The target was a DUF4304 domain-containing protein from an unclassified Paenibacillus. Its site combined strands, a neighbouring helical surface and several loops, and the starting binder, a 92-residue helical miniprotein, met it mainly with its first two helices. Every structure here, and every verdict on whether binding rose, fell or held, came from computation rather than measurement.

Target sequence: MTANIQSSRWNTQYEVEFCFNTGIYMEELFGTVYLYPKPAFPTVVSSVLQIRGTELTKNGNWYKLTPDSSVEELKRRITKDISEYILPHLQQFEKVEDVIRVLELREKAGIYENPHHLPVLYYLIGEMEQAQARMTKVFNELELDSQKEFTAGLALRLGLEV

Starting binder: QKNLFELFFRILFDVFRKFGDNPWNFFYSLIQAAFVIALKDPKGKKYVKKLEELADLFYSQYGFDPNDPEDRKKFIDVMEEVYDIFREFFND

Folding the sequences together gives this model.
């Protein structure tokens, strides 16, 4: 599990805006779903389940720091958001099954995710029938030959058929 | 000269220290914030190499056990060094 601070590219000496991003880093996805080199350390952009802190807190607003800001009020708000929203979100992911559960909920909600995540995650927990069904679904739904070739190669590496 | 970036870093450092028992990479976020600040301020570029070295030291702690007091102490020590770099940066 990882979190980072995203700051606005327009920050100045007079105004800083920032928010949290969260992600679930899974090393096991490198060499399977992700063929590029794994990073030197866990990052949100290299994680599955990338969720912005504003989505978790449901307020949509970034934190803002100006010369007129109350430092103590801002610390209190950030501390509260970490305690009530960020940490409880991150702490629910103890097993691969927890990631699968949330990915399936997000799929049902129509939120786009990398389609190769679920078949590989089912493979990692030994649910081979579900891994097979998901891989077949991904292969059939992809339109580009190169994407189908990637999916077929991935399936072969996992002992699955498409 | 009052520097809002120093205050930003101080706020994050003070908040994240409260969660030292929950090390889900809040400390990574502090290092990343330090890079953003160093790259946006002309005075900060001379500290970029030191920040890279501390990030590499932090990576050497990969496999960190958050329930091990010695591992938590190592993370806090790295974060104090990041803060000390920023204190020097803002006092230059």
């Amino acid at each position: 599990m990882t979190a980072n601070i995203q700051s606005s590219r327009w920050n100045t000496q007079y105004e800083v805006e920032f928010c949290f991003n969260t992600g679930i880093y899974m090393e096991e996805l490198f060499g399977t779903v992700y063929l590029y080199p794994k990073p030197a350390f866990p990052t949100v952009v290299s994680s599955v389940l990338q969720i912005r802190g504003t989505e978790l807190t449901k307020n949509g607003n970034w934190y803002k720091l100006t010369p007129d800001s109350s430092v103590e009020e801002l610390k209190r708000r950030i501390t509260k958001d970490i305690s009530e929203y960020i940490l409880p979100h991150l702490q629910q992911f103890e097993k691969v099954e927890d990631v699968i559960r949330v990915l399936e909920l997000r799929e049902k909600a129509g939120i786009y995710e990398n389609p190769h995540h679920l078949p590989v995650l089912y493979y990692l927990i030994g649910e081979m029938e579900q891994a097979q069904a998901r891989m077949t679904k991904v292969f059939n739904e992809l339109e580009l030959d190169s994407q189908k070739e990637f999916t077929a190669g991935l399936a072969l590496r996992l002992g699955l058929e498409v | 000269q009052k520097n809002l970036f120093e205050l930003f870093f101080r706020i994050l450092f003070d908040v994240f220290r409260k969660f030292g028992d929950n090390p889900w990479n809040f400390f990574y976020s502090l290092i990343q914030a330090a890079f953003v600040i160093a790259l946006k301020d002309p005075k900060g570029k001379k500290y970029v190499k030191k920040l890279e070295e501390l990030a590499d030291l932090f990576y050497s702690q990969y496999g960190f056990d958050p329930n091990d007091p010695e591992d938590r102490k190592k993370f806090i020590d790295v974060m104090e060094e990041v803060y000390d770099i920023f204190r020097e940066f803002f006092n230059d």

Each design mutated the current lead, initially the starting binder, and was compared with it.

## Design 1: L4I and L12R

The binder bearing L4I and L12R was predicted to hold the target far less well than the starting design. Both leucines lay in helix 1: L4 had nestled among target Q13 to V16 and L65 to P67, and L12 against target I5. The variant could not be placed reliably. Branching near the backbone at 4, or a charge on a hydrophobic contact at 12, might have been responsible.

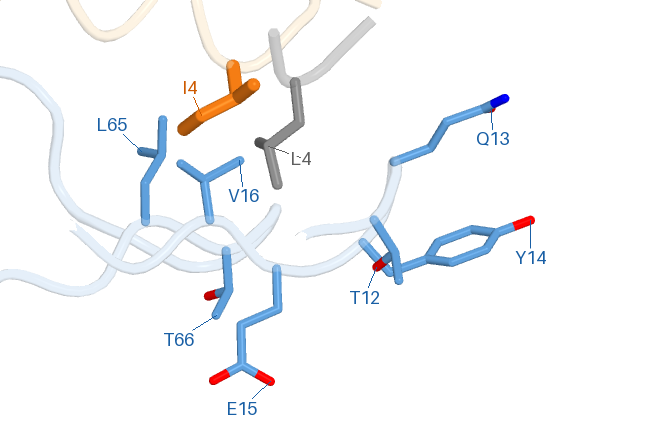
L4I, overlaid on the earlier pose, near target Q13, V16 and L65, with the old side chain gray, the new orange and target residues blue. Here and below, any dashes link polar atoms that lie close in one sampled model; the description keeps to bonds found in a majority of the models.

## Design 2: D14E and K18L

Introducing D14E and K18L decreased the predicted affinity. In helix 1, D14 had formed a salt bridge with target K75, while K18 only grazed target T79. Glutamate kept the charge on a longer arm and leucine removed a charge, but without a trustworthy pose neither effect could be traced.

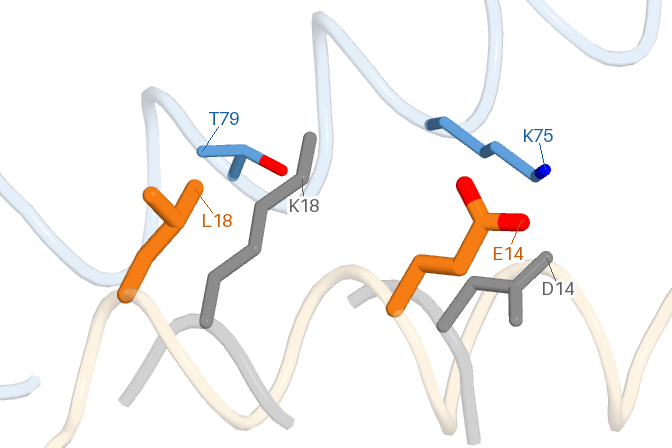
D14E and K18L, overlaid on the earlier pose, beside target K75 and T79.

## Design 3: L4P

L4P was expected to weaken the complex. No dependable pose emerged. Proline lacks both leucine's reach and a backbone NH, so it probably filled the pocket around target V16 and L65 poorly and may have disturbed helix 1.

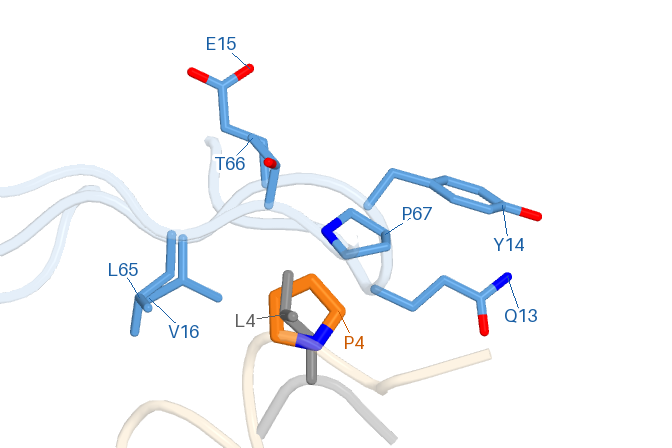
L4P near target Y14, V16, L65 and P67.

## Design 4: F5N, K18Q, A33L and Y59I

When F5N, K18Q, A33L and Y59I were introduced, the modelled complex was tighter. Q18 hydrogen-bonded to target T79, which lysine had hardly reached; a neutral amide suits a threonine hydroxyl. N5 gave up phenylalanine's packing on target N11 and only brushed V16. In helix 3, I59 kept target F41 but lost A40, and position 33 in helix 2 made no steady contact before or after.

Binder F8 also gained target S7, while S29 lost hydrogen bonds to the target backbone. The new bond to T79 was a plausible benefit, though no mutation was isolated. All four were carried forward as the current lead.

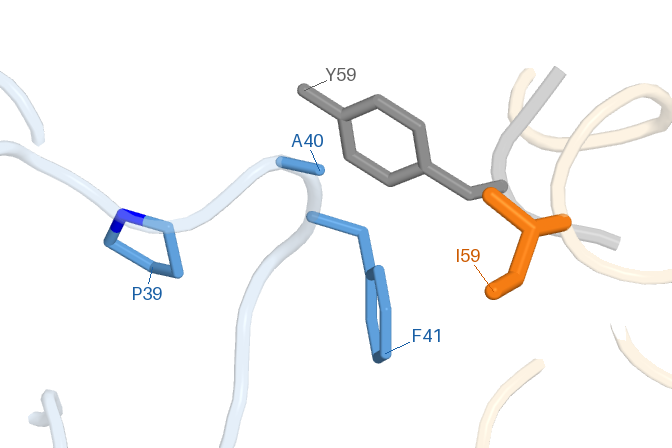
Y59I beside target P39, A40 and F41.

## Design 5: L4N and N25R

The L4N/N25R variant probably bound worse, according to the prediction, and its placement was uncertain. Asparagine put a polar amide where leucine had packed on target V16 and L65. Arginine added length and charge in helix 2, where N25 had touched target T2. Either could have been costly.

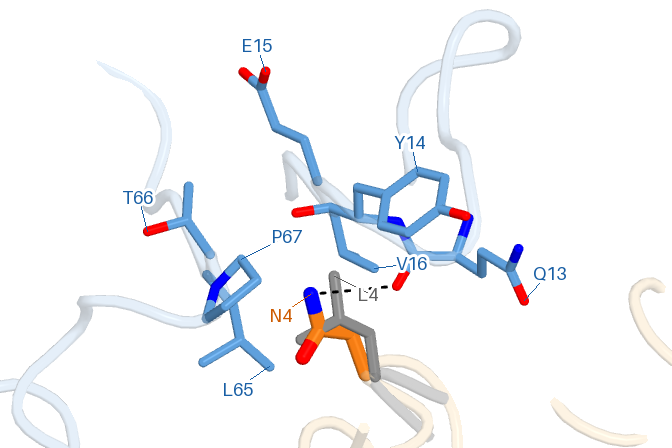
L4N near target Q13, V16 and L65.

## Design 6: F16R

Following F16R, computed binding was reduced. The helix 1 phenylalanine had rested on target I5, F20 and I82, whereas arginine found no lasting contact. Binder V15 also lost target T79, and Y62 lost P42. This hydrophobic patch apparently offered nothing to compensate a charged group.

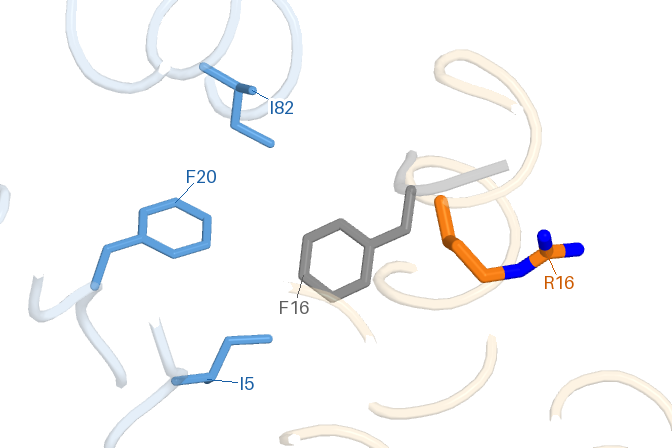
F16R with target I5, F20 and I82.

## Design 7: L4Q and I11W

The binder bearing L4Q and I11W was predicted to bind far worse than the current lead, with no credible pose. Glutamine made position 4 polar, and tryptophan added much bulk where I11 had fitted against target L65, V71 and K75. Both changes plausibly disrupted helix 1 packing.

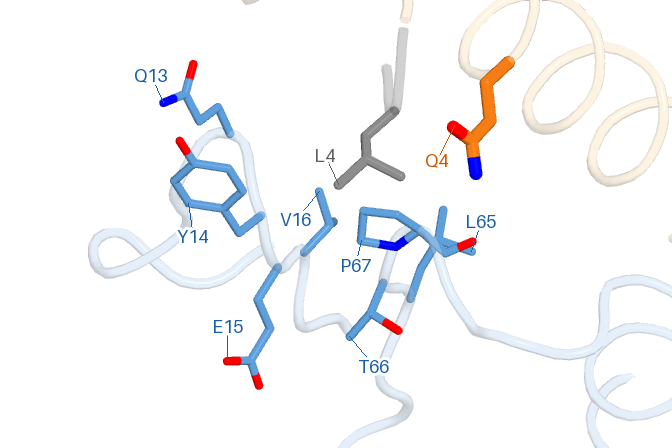
L4Q, overlaid on the earlier pose, near target V16, L65 and P67.

## Design 8: L4S and D14E

Introducing L4S and D14E sharply decreased the predicted affinity. The binder's position was again unresolved. Small, polar serine could hardly have replaced leucine's packing, and glutamate may have altered the salt bridge to target K75. Their shares could not be separated.

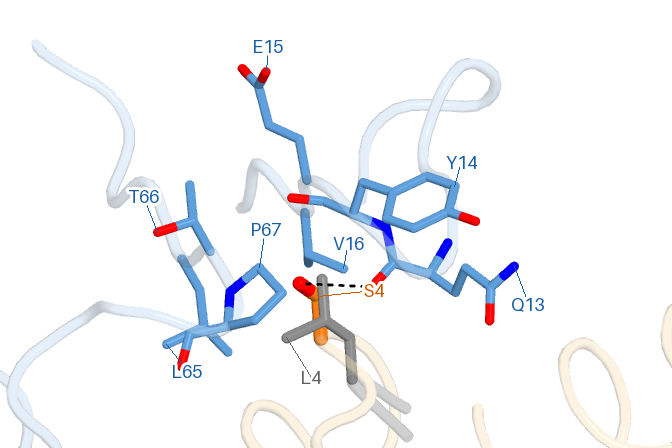
L4S near target Y14, V16 and L65.

## Design 9: N22F and R87D

N22F with R87D was expected to strengthen the complex. In the loop after helix 1, N22 had by now only skimmed target L87; phenylalanine settled against target A3, I82 and I86. Binder P23 gained target M1 and T2, and L12 gained F20, although the F8–S7 and F19–L87 binder–target contacts lapsed.

Binder position 87, in helix 4, had no steady target contact with either charge. The ring covering hydrophobic surface was therefore the likelier cause, though it was never tried alone. Both mutations entered the current lead.

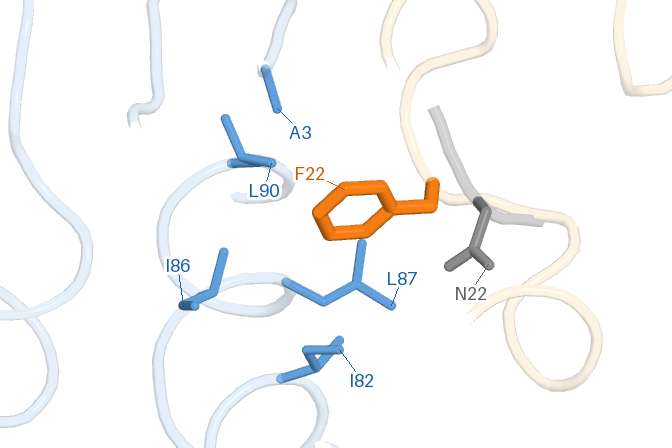
N22F among target A3, I82, I86, L87 and L90.

## Design 10: N25D

When N25D was introduced, the predicted complex was tighter. Asparagine had hydrogen-bonded to target T2 and the backbone of P42. Aspartate still packed on T2 and F41 but bonded to the backbone of A3 instead. Binder F26 gained a backbone-to-backbone hydrogen bond with A3, and P23 packed there too.

A carboxylate accepts hydrogen bonds well from backbone NH groups, and it may have seated helix 2 against this target strand. N25D was retained.

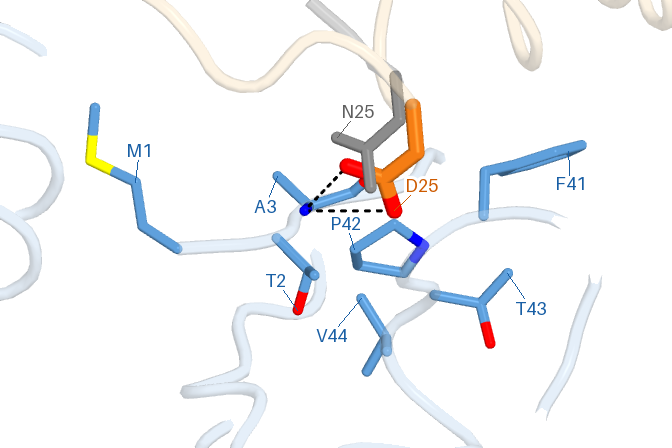
N25D with target T2, A3, F41 and P42.

## Design 11: L4V, L12V, P23G and I59V

The variant with L4V, L12V, P23G and I59V probably bound far worse, as modelled. Every side chain shrank. V4 kept most of leucine's neighbours and gained a backbone hydrogen bond to target Q13, but lost E15. V12 lost target F20, G23 gave up proline's contacts with target M1, T2, A3 and L90, and V59 scarcely reached F41. New hydrogen bonds apparently did not offset the thinner packing.

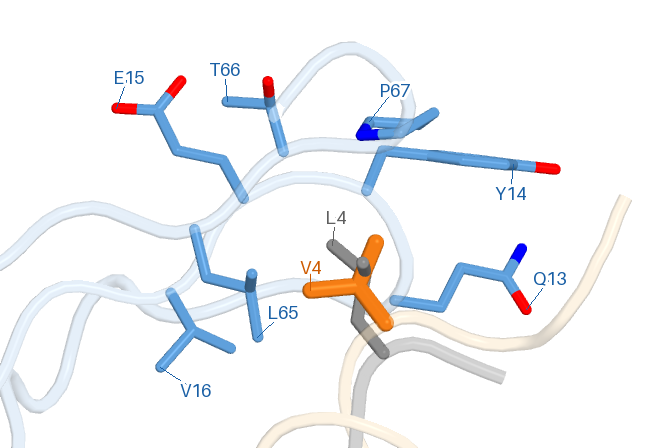
L4V among target Q13, Y14, V16 and L65.

## Design 12: R10K and D21E

Following R10K and D21E, predicted binding was reduced. Position 10 in helix 1 made no steady contact either way. Loop residue D21 had hydrogen-bonded to target Q91, which glutamate merely grazed, and binder F22 came away from target A3, I82 and I86. The longer acid may have unsettled the loop despite conserving charge.

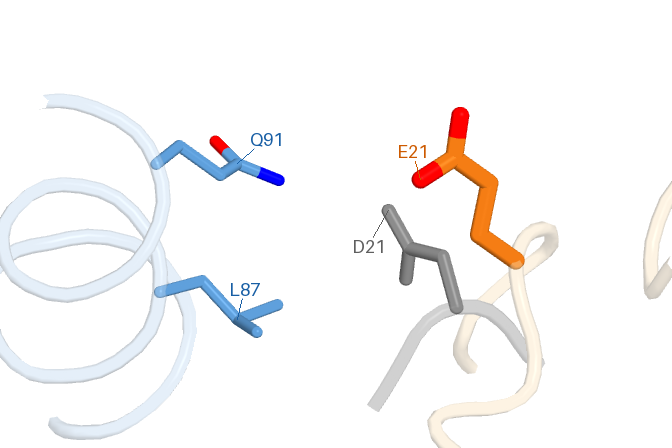
D21E beside target L87 and Q91.

## Design 13: I11Y and V15S

The binder bearing I11Y and V15S was predicted to bind far more weakly than the current lead. The pose shifted. Y11 abandoned target L65, V71 and K75 and just brushed T79, while S15 lost valine's packing on target K75, I78 and T79. Binder L4 also lost part of its pocket. A bulky ring and a small hydroxyl seemed a poor match for this helical surface.

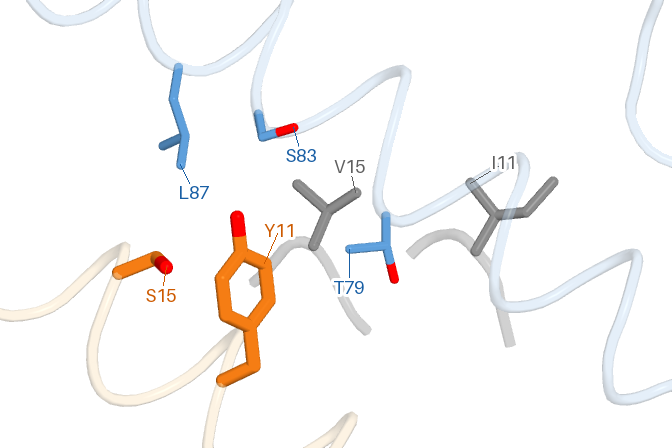
I11Y and V15S near target T79, S83 and L87, with the old binder overlaid on the new pose.

## Design 14: F19T, P23A, D25W and Y62F

Introducing F19T, P23A, D25W and Y62F greatly decreased the computed affinity. In the first loop, T19 kept target I82 but lost T79 and S83, and A23 held none of proline's contacts. W25 lay on target M1 and T2, and the hydrogen bonds from binder positions 25 and 26 to target A3 vanished. F62, in a later loop, added target A40 to F41 and P42. The losses in and beside the first loop probably dominated.

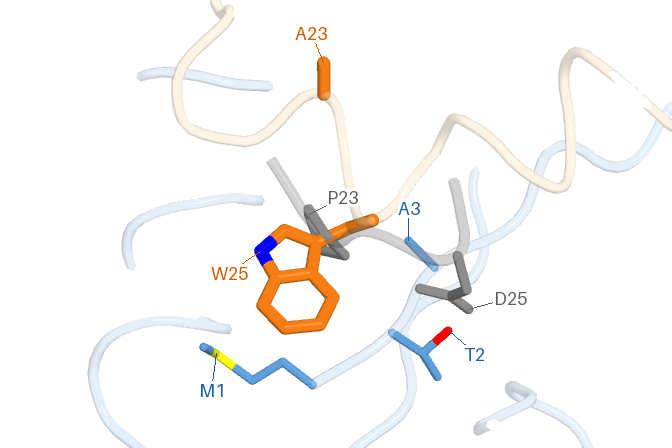
D25W and P23A near target M1, T2 and A3, with the old binder overlaid on the new pose.

## Design 15: L7I and W24F

L7I with W24F was expected to strengthen the complex. In helix 1, position 7 exchanged target V71 for L65; in helix 2, the smaller ring at 24 stayed on target F41. Binder I11 gained target L74, F22 gained L90 and D25 gained T43. This suggested closer overall seating, attributable to neither mutation individually. Both were kept.

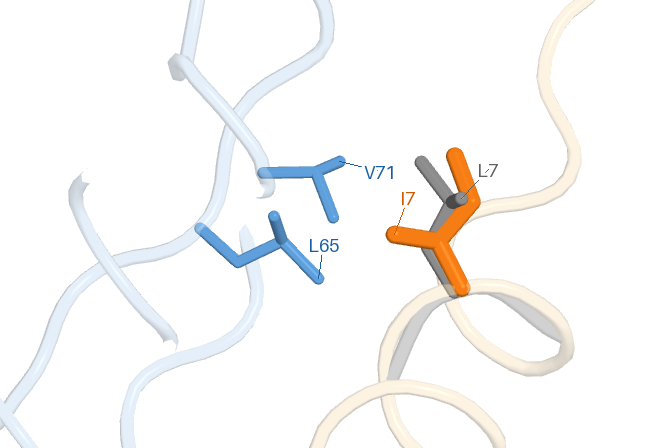
L7I with target L65 and V71.

## Design 16: I31L

When I31L was introduced, the modelled complex was far weaker. Neither side chain at this helix 2 position steadily touched the target, yet binder F8, I11 and F22 lost target S7, L74 and L90, respectively. Altered internal packing was possible, but the contacts did not explain so large a drop.

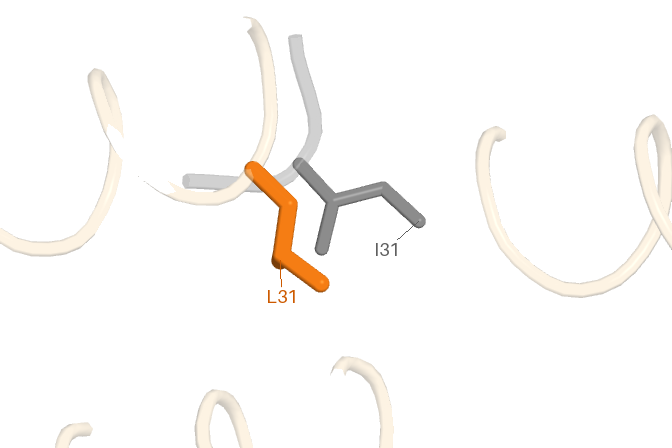
I31L, with no target residue close enough to be drawn.

## Design 17: F8M and I59L

The F8M/I59L variant probably bound about as well as the current lead, by prediction. M8 retained target V16 and F18 but not S7, and L59 still met F41. Binder L12 gained target F18 as I11 lost L65. Similar hydrophobic side chains seemed to serve here, but the lead stayed unchanged.

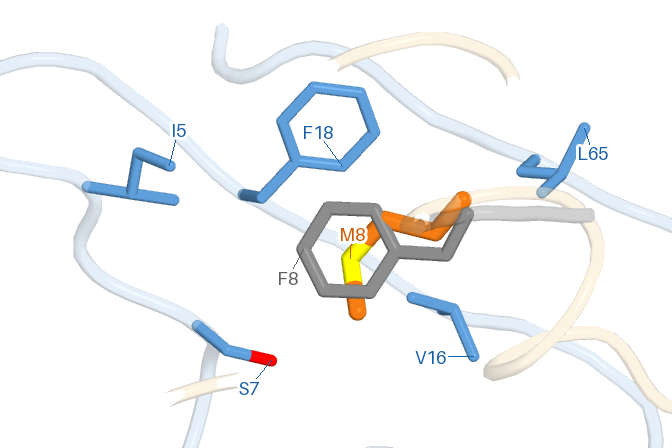
F8M among target S7, V16 and F18.

## Design 18: L39S

Following L39S, predicted binding was essentially unaltered. Neither residue at this helix 2 position made steady target contact, which probably explained the tolerance. The mutation was not adopted.

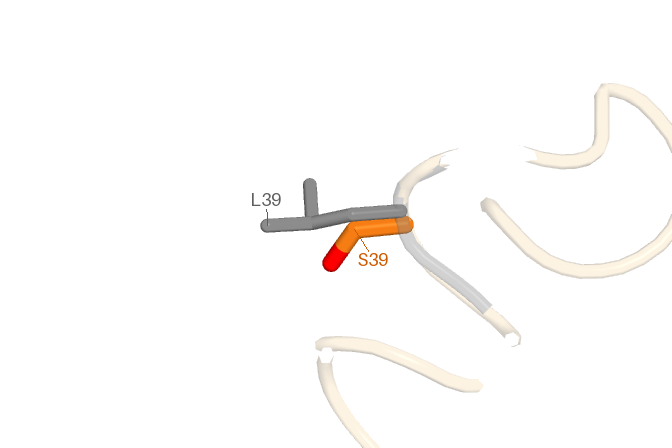
L39S, with no target residue near enough to be shown.

## What the predictions favored

The best binder was design 15, which carried F5N, L7I, K18Q, N22F, W24F, N25D, A33L, Y59I and R87D. It was predicted to bind far better than the start, with a confidently modelled interface.

Final binder: QKNLNEIFFRILFDVFRQFGDFPFDFFYSLIQLAFVIALKDPKGKKYVKKLEELADLFISQYGFDPNDPEDRKKFIDVMEEVYDIFDEFFND

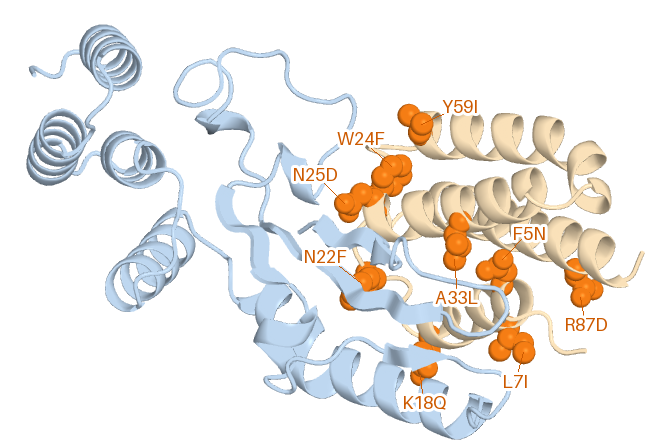
The final complex, target pale blue and binder pale orange, with side chains that differ from the start as orange spheres.

The predictions favored a hydrophobic face on helix 1: leucine at 4, aliphatic residues at 7, 11, 12 and 15, phenylalanine or perhaps methionine at 8, and phenylalanine at 16. Beyond it, they favored F19, F22 and P23 covering the target's helical surface and N terminus, with hydrophobic residues at 24 and 59 against target F41. Short acids suited binder positions 14, 21 and 25, partnering target K75, Q91 and the A3 backbone, and glutamine at 18 suited target T79.

They disfavored replacing L4, putting charge on the hydrophobic face, adding aromatic bulk at 11, shrinking packed side chains and lengthening the acids, although most such evidence came from combined mutations. They also favored keeping I31, despite its lack of steady target contact.